Interviewer: A tryptophan sits on a strand of our target, a DUF6984 domain-containing protein from Prevotellaceae, with acidic residues nearby. The binder is an antibody Fv, numbered sequentially along each chain.

The target is: MAIEYKNTIRRPTLEELLLIEYLAQKGQYRLEADWQQSIWVEPITEERMGPIAIAMNNGVPQKNIRSYWIADCHFYDEDGMGVAAYLLVDGTRSLCELDLWKYDDTEILSLPSSTDKFEDIPMGKSFKRW

The starting binder is: VH: EVQLQQSGAELVKPGASVKISCKASGYVFTIHDMNWVKQSRGKSLEWIGYIDPRIGETNYNQRFKGKATLTVDKSSSTAYIQLNSLTSEDSAVYYCARQMHRQYKILQYWGQGTSVTVSS VL: DIVMTQTTSSLSASLGDRVTISCRASQDIEEYLNWYQQKPDGTVKLLLYYTNILYSGVPSRFSGSGSGTDYSLTISNLEPEDIATYYCQQSYSLTVTFGGGTKLEIK

Structure prediction before any mutation:
């Protein structure tokens, strides 16, 4: 019996698309009209809701590349714990990563399905990568 | 399980150099910055700097510029610190410490420490 | 650099006691304050981060509080394994700094 192999490169989920779009708009990143049809993602870790690498325009997601923060936001997980989300671009200013961090460092249970759940990161939680 | 295994104790002469390794396992090496911390006998902890293992980019405490050089080998998931022109002031225990999240300097996992003794 | 001060370098307490360890920053650090435990054998572990978030696996008898420049770690119901030195550390600035440590001894 052949061992089932899982393709780790995939389309974003609806919730991932929502979050990426929200952050792109906040970071003044222009999304093409058909961007959802040509975006691919790849989980960076084994976590179900971990950070994901992004490739636009039917490219291949790249890990281990230099990236730059352009926007962030915050939401609450199902258990009431806060989650920070960060959108990053590569050296050509193409989207390259959606990073997620739950403040107690436990696994994220779900992503919001509505933009009214997204908030600015609370005072004192904003991070600057030097 | 995340583990940081450091190389063994070093006894070296003044003026020499030493290179300490920190072998990481149990996580994706490239998504967490690796920090280095010095502790002289009976003293507090001093932050030396960090390295982004993804691209090899470093950031040093100014007190250690020219003294310490941080590197990584991605293929072996190993971080290194090299200490140059050793003096008795460099005698200490050196720790590697993995940052919890690459945008927050929270030192989540620590190696066991490596003792460096500089004597003539 | 931001100077972190733990004015009590050493304290003694009895098993079951409640102790509070203070840490003061030379400027407002906006709650970017972490606590570490160093056992006598040199083992270092994260206890709390961002002032009061308990790290996974740390007993709930550890708690943190503070804001601005003044922070504290509280250990309730002291146990023998709590013999250690406790360090605060700020991550507000690019250059990370630690407090001088507070050594806890159990009578």
């Amino acid at each position: 019996m052949a061992i089932e192999y899982k393709n780790t490169i995939r389309r974003p989920t609806l919730e991932e698309l929502l979050l990426i779009e929200y952050l792109a708009q906040k970071g003044q990143y222009r999304l093409e009209a058909d961007w959802q049809q040509s975006i691919w993602v790849e989980p960076i870790t084994e976590e179900r809701m971990g950070p994901i690498a992004i490739a636009m325009n039917n490219g291949v997601p790249q890990k281990n590349i230099r990236s730059y923060w352009i926007a962030d936001c915050h939401f609450y997980d199902e258990d009431g714990m806060g989650v920070a989300a960060y959108l990053l671009v590569d050296g050509t200013r193409s989207l390259c990563e959606l990073d997620l961090w739950k403040y107690d460092d436990t696994e994220i249970l779900s992503l919001p399905s509505s933009t009214d759940k997204f908030e600015d990161i609370p005072m004192g939680k904003s991070f600057k990568r030097w | 399980e995340v583990q940081l295994q450091q190389s063994g104790a070093e006894l070296v002469k003044p003026g020499a150099s030493v290179k300490i390794s920190c072998k990481a396992s149990g996580y994706v090496f490239t998504i967490h910055d690796m920090n280095w911390v010095k502790q002289s006998r009976g003293k507090s902890l001093e932050w030396i700097g960090y390295i982004d293992p993804r691209i090899g980019e470093t950031n040093y405490n100014q007190r250690f510029k020219g003294k310490a050089t941080l590197t990584v080998d991605k293929s072996s998931s190993t971080a290194y610190i090299q200490l140059n022109s050793l003096t008795s002031e460099d005698s200490a225990v050196y720790y590697c410490a993995r940052q919890m999240h690459r945008q927050y300097k929270i030192l989540q996992y620590w190696g066991q420490g490596t003792s460096v003794t500089v004597s003539s | 650099d931001i100077v972190m001060t733990q004015t009590t370098s050493s304290l003694s307490a009895s098993l079951g006691d409640r102790v509070t360890i203070s840490c003061r920053a030379s400027q407002d650090i906006e709650e970017y304050l972490n606590w570490y435990q160093q056992k006598p054998d040199g083992t270092v572990k994260l206890l709390l981060y961002y002032t009061n978030i308990l790290y996974s696996g740390v007993p709930s008898r550890f708690s943190g509080s503070g804001s601005g420049t003044d922070y504290s770690l509280t250990i309730s119901n002291l146990e023998p394994e709590d013999i250690a030195t406790y360090y605060c550390q700020q991550s507000y600035s690019l250059t990370v700094t630690f407090g001088g440590g507070t050594k806890l001894e159990i009578k």

How does the binder meet that tryptophan?

Designer: Target Trp101 lies against Met100, His101 and Tyr104 of heavy CDR3, and against light Tyr49. Every structure and outcome here is computed, and none is measured.

Interviewer: Call the best design so far the parent sequence. Does a candidate with glutamine in place of heavy Ile55 bind more tightly?

Designer: No, predicted binding is weaker. In heavy CDR2, the isoleucine rests against target Arg66, whereas the candidate cannot be placed reliably. A nonpolar side chain may suit the arginine's hydrocarbon stem better than an amide does.

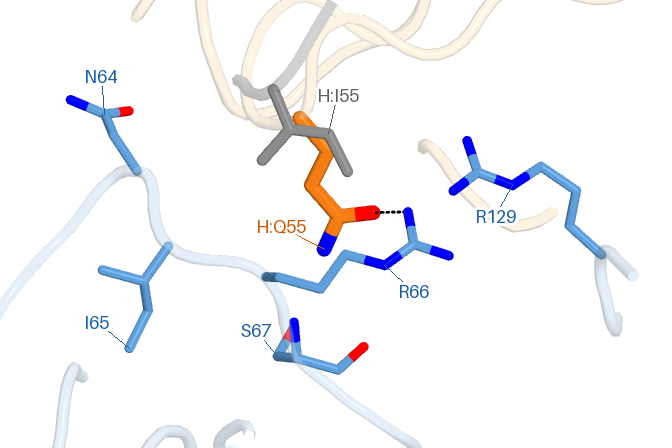
Glutamine (orange) in place of heavy Ile55 (gray), with target residues in blue, including Asn64, Ile65 and Arg66. Throughout, dashed lines are the polar contacts of just the one model drawn; only those that persist from model to model count as bonds in the text.

Interviewer: How would binding shift with glutamate in place of heavy His101 and serine in place of light Tyr32?

Designer: It is predicted to stay about level, so the parent sequence stands. The histidine touches target Tyr86 and Trp101 and hydrogen-bonds to Asp99. In a shifted pose, the glutamate bonds to target Tyr86 and touches Trp101 and Met123. Light CDR1 loses its bond to the backbone of target Ser126, but heavy His32 and Arg102 gain contacts, which may compensate.

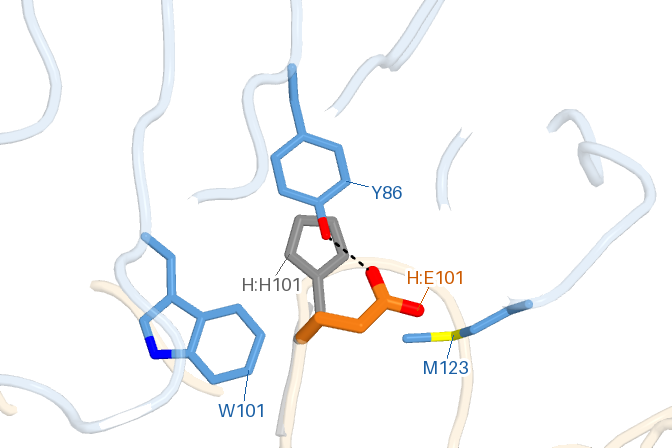
Glutamate in place of heavy His101, with the old binder laid onto the new pose beside target Tyr86, Trp101 and Met123.

Interviewer: Explain what methionine in place of heavy Tyr50 and glutamate in place of light Tyr50 do.

Designer: They leave modelled binding about the same, and neither CDR2 mutation is kept. The heavy tyrosine only grazes target Trp130, so there is little to lose. On the light chain, glutamate gives up a backbone hydrogen bond to target Gly124 but lies along Lys125, Ser126 and Phe127, apparently an even trade.

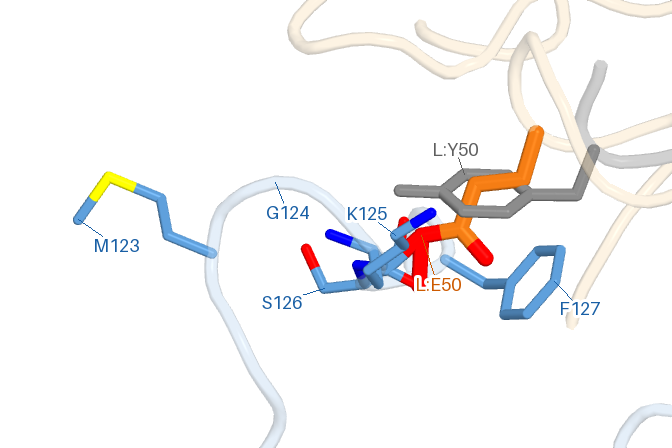
Glutamate in place of light Tyr50, with target Met123 through Phe127.

Interviewer: Does the candidate with tyrosine in place of heavy Arg102 bind less well?

Designer: Yes, less well in the prediction. This CDR3 arginine forms salt bridges with target Glu97 and Asp99. The candidate has no dependable pose, plausibly because a neutral ring cannot balance those two negative charges.

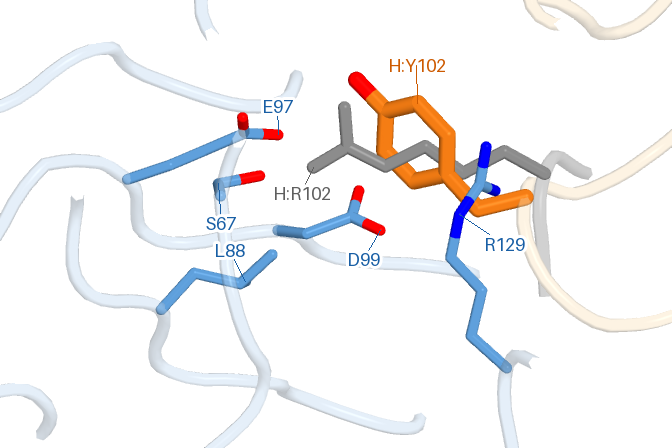
Tyrosine in place of heavy Arg102, laid onto the earlier pose beside target Leu88, Glu97 and Asp99.

Interviewer: Is binding tighter with asparagine in place of heavy Arg54 and phenylalanine in place of light Tyr32?

Designer: No, it is expected to be weaker, and the pose is uncertain. The CDR2 arginine leans on target Asn64 and Ile65 and pairs with Glu97. Asparagine lacks its reach and charge, while phenylalanine lacks the hydroxyl to bond with target Ser126. Either mutation could be responsible.

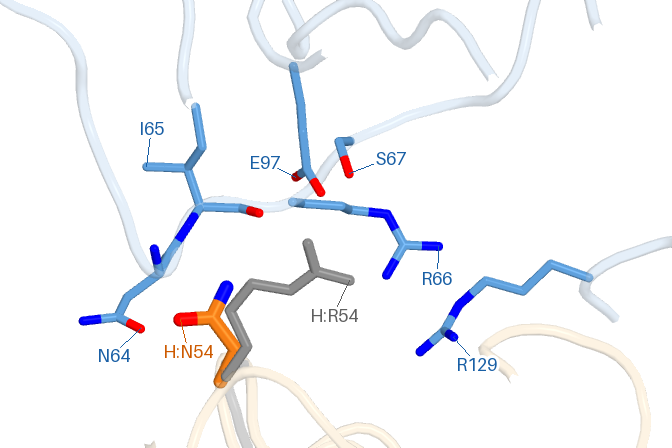
Asparagine in place of heavy Arg54, laid onto the earlier pose beside target Asn64, Ile65 and Glu97.

Interviewer: How would binding shift with serine in place of heavy Tyr104?

Designer: It is predicted to strengthen, and this candidate becomes the parent sequence. The tyrosine presses against target Trp101 and Phe127, and serine keeps only Phe127. Losing a contact does not explain a gain, though the rigid ring may fit awkwardly here.

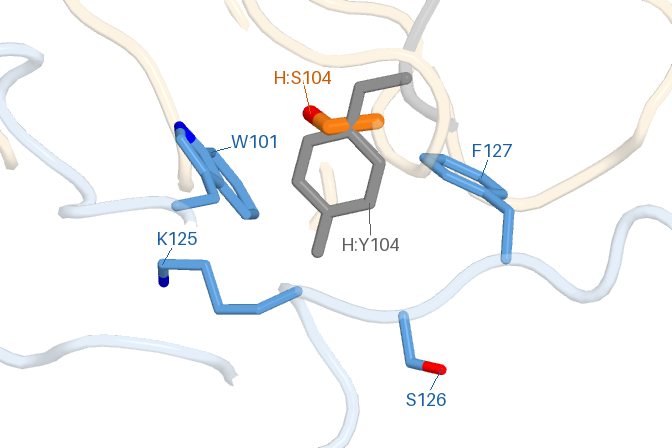
Serine in place of heavy Tyr104, near target Trp101 and Phe127.

Interviewer: Explain what leucine in place of heavy Ser104 does.

Designer: It leaves computed binding essentially unchanged, so serine stays. Leucine meets target Trp101 and Lys125 instead of Phe127. The pose moves, adding contacts with target Ile44, Thr45 and Asn64 while dropping hydrogen bonds to Tyr103 and Asp105. Since leucine is tolerated, small size alone seems not to explain serine's advantage over tyrosine.

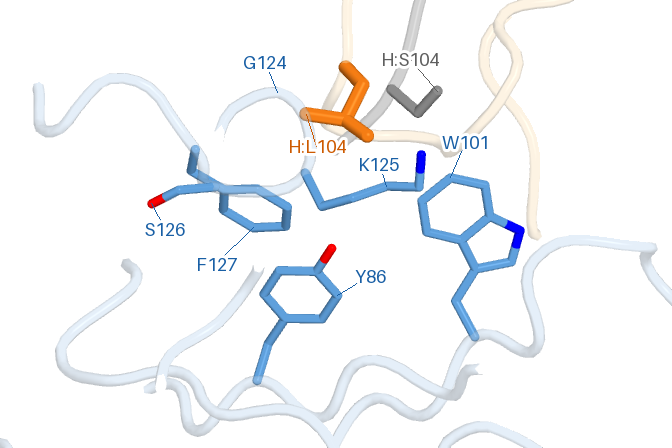
Leucine in place of heavy Ser104, near target Trp101, Lys125 and Phe127.

Interviewer: With glycine in place of heavy Lys105 and aspartate in place of light Leu94, does the candidate bind less well?

Designer: No, it is predicted to bind better, and both mutations carry forward. Neither CDR3 residue holds a steady contact in the parent sequence. Now the aspartate rests on target Trp130 and the glycine brushes it. The binder resettles, bringing heavy CDR1 and CDR2 against target Ile44, Thr45 and Asn64, while heavy CDR3 sheds some contacts. Glycine's flexibility may allow this, but the two effects cannot be separated.

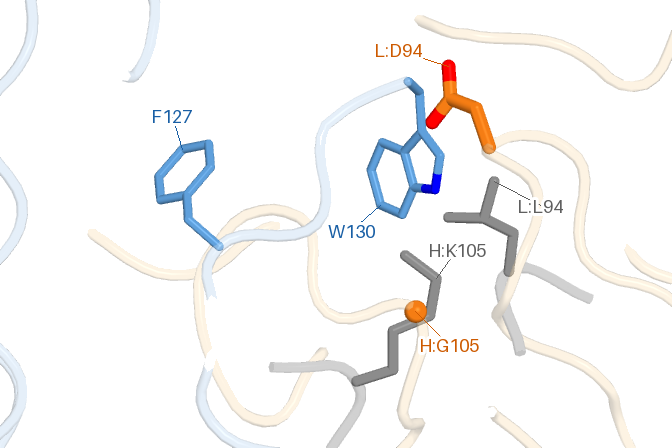
Glycine in place of heavy Lys105 and aspartate in place of light Leu94, with target Phe127 and Trp130.

Interviewer: Does phenylalanine in place of light Asp94 give tighter binding?

Designer: No, modelled binding is weaker. Phenylalanine does not keep hold of target Trp130, and the pose changes again, trading those recent heavy chain contacts for others. A small polar residue may suit this position better, even with a tryptophan nearby.

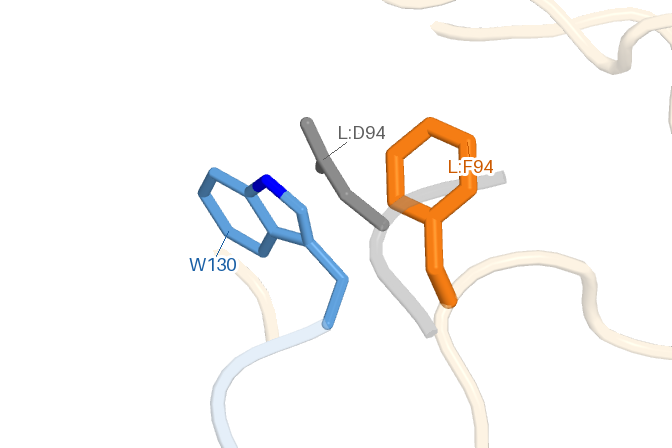
Phenylalanine in place of light Asp94, with target Trp130.

Interviewer: How would binding shift with leucine in place of heavy Ile31 and glutamate in place of heavy Asp52?

Designer: It is expected to strengthen, and both join the parent sequence. In CDR1, leucine covers target Thr45 and Pro51 just as isoleucine does. In CDR2, neither acid has a stable partner in this comparison. The contacts leave the gain unexplained.

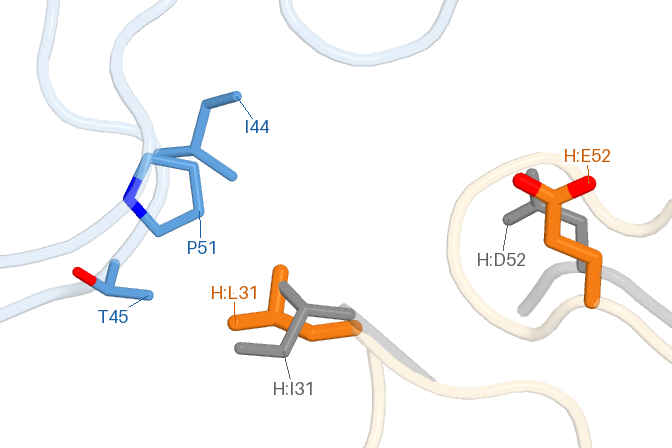
Leucine in place of heavy Ile31 and glutamate in place of heavy Asp52, with target Ile44, Thr45 and Pro51.

Interviewer: Explain what isoleucine in place of heavy Thr30 does.

Designer: It enhances predicted binding and is kept. The threonine has no lasting contact in the parent sequence, while isoleucine just reaches target Ile44. Extra nonpolar surface may help, though so light a touch is thin evidence.

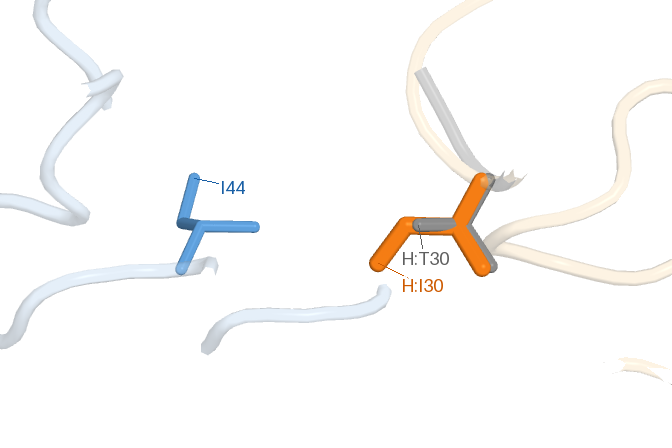
Isoleucine in place of heavy Thr30, with target Ile44.

Interviewer: Does the candidate with histidine in place of heavy Leu31 and isoleucine in place of light Glu30 bind less well?

Designer: Yes, its computed binding falls. Histidine keeps target Pro51 and hydrogen-bonds to Glu47, but leaves Thr45. Although other contacts form, heavy His101 loses its bond to target Asp99, and heavy Glu52 loses a salt bridge to target Arg66 that the parent sequence now shows. Light position 30, in CDR1, has no steady contact either way, so histidine is the likelier cause, though it is not tested alone.

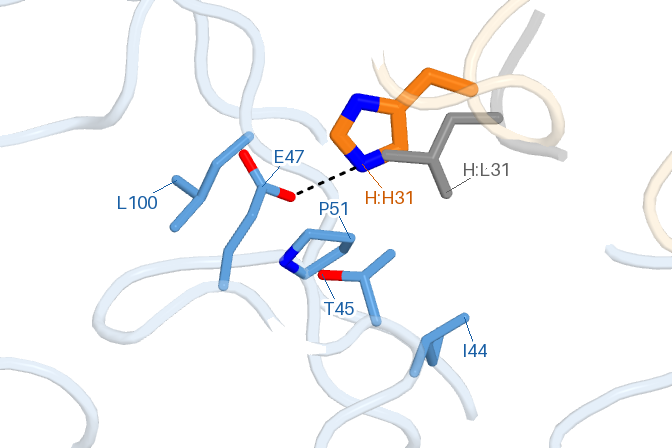
Histidine in place of heavy Leu31, near target Thr45, Glu47 and Pro51.

Interviewer: Is binding tighter with serine in place of heavy His101?

Designer: No, it is predicted to be weaker. Serine still touches target Trp101 but loses both the hydrogen bond and the packing with Asp99. The earlier glutamate candidate holds level without that bond, so serine's problem may be that it is too short to find another polar partner.

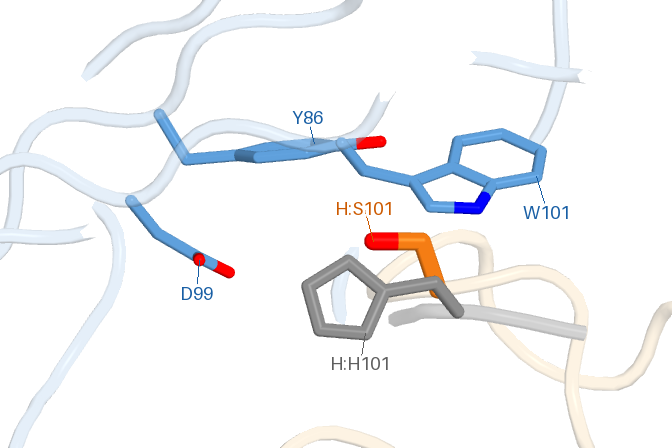
Serine in place of heavy His101, with target Tyr86, Asp99 and Trp101.

Interviewer: How would binding shift with tyrosine in place of heavy Arg54?

Designer: It is expected to weaken. The arginine now touches target Ile44, bonds to the Lys63 backbone and forms a salt bridge with Glu97. Tyrosine lies against target Ile44, Lys63 and Asn64 and finds its own backbone bond, but the salt bridge is gone. Lost charge is a likely reason, and it also fits the asparagine candidate.

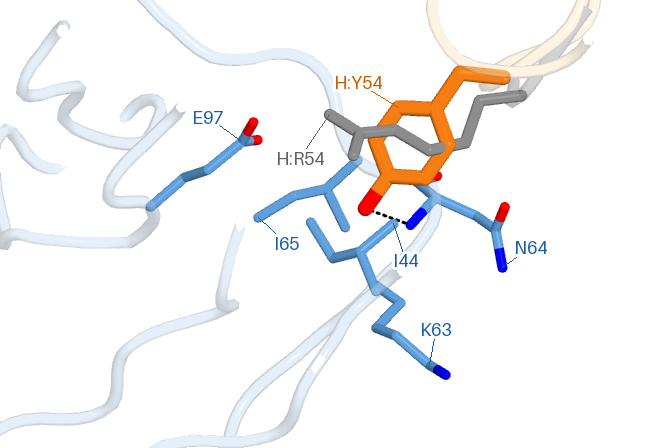
Tyrosine in place of heavy Arg54, near target Ile44, Lys63, Asn64 and Glu97.

Interviewer: Which design is best overall?

Designer: The one carrying heavy Ile30, Leu31, Glu52, Ser104 and Gly105 with light Asp94. Its predicted binding is far better than the starting binder's, and its interface is modelled with confidence.

Its sequence is: VH: EVQLQQSGAELVKPGASVKISCKASGYVFILHDMNWVKQSRGKSLEWIGYIEPRIGETNYNQRFKGKATLTVDKSSSTAYIQLNSLTSEDSAVYYCARQMHRQSGILQYWGQGTSVTVSS VL: DIVMTQTTSSLSASLGDRVTISCRASQDIEEYLNWYQQKPDGTVKLLLYYTNILYSGVPSRFSGSGSGTDYSLTISNLEPEDIATYYCQQSYSDTVTFGGGTKLEIK

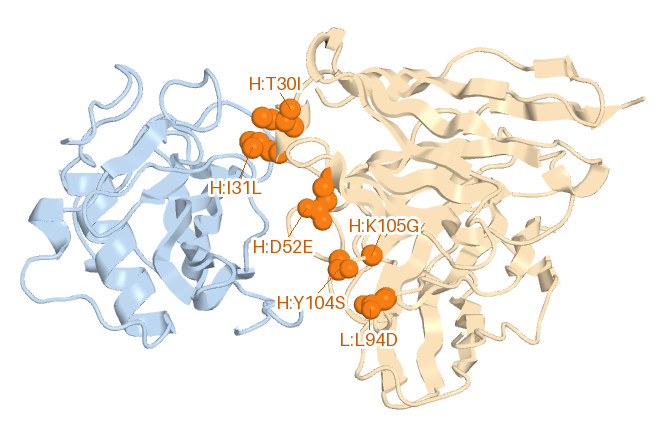
The whole final complex, with the target pale blue, the binder pale orange and side chains that differ from the start as orange spheres.

Interviewer: What does this target want from a binder?

Designer: The predictions favor arginines at heavy 54 and 102, both facing target Glu97, with the latter also reaching Asp99. Beside target Trp101, they favor a polar side chain longer than serine at heavy 101, with heavy Met100 alongside. Nonpolar residues at heavy 30, 31 and 55 suit the target loops around Ile44, Pro51 and Ile65.

Around that core, heavy Glu52 and Glu57 pair with target Arg66, heavy Arg98 pairs with target Asp105, and light Tyr50 and Ile53 cover target Met123. Serine or leucine serves at heavy 104, and heavy Gly105 is favored together with light Asp94. The predictions argue against tyrosine at heavy 54, 102 or 104, glutamine at heavy 55, and phenylalanine at light 94.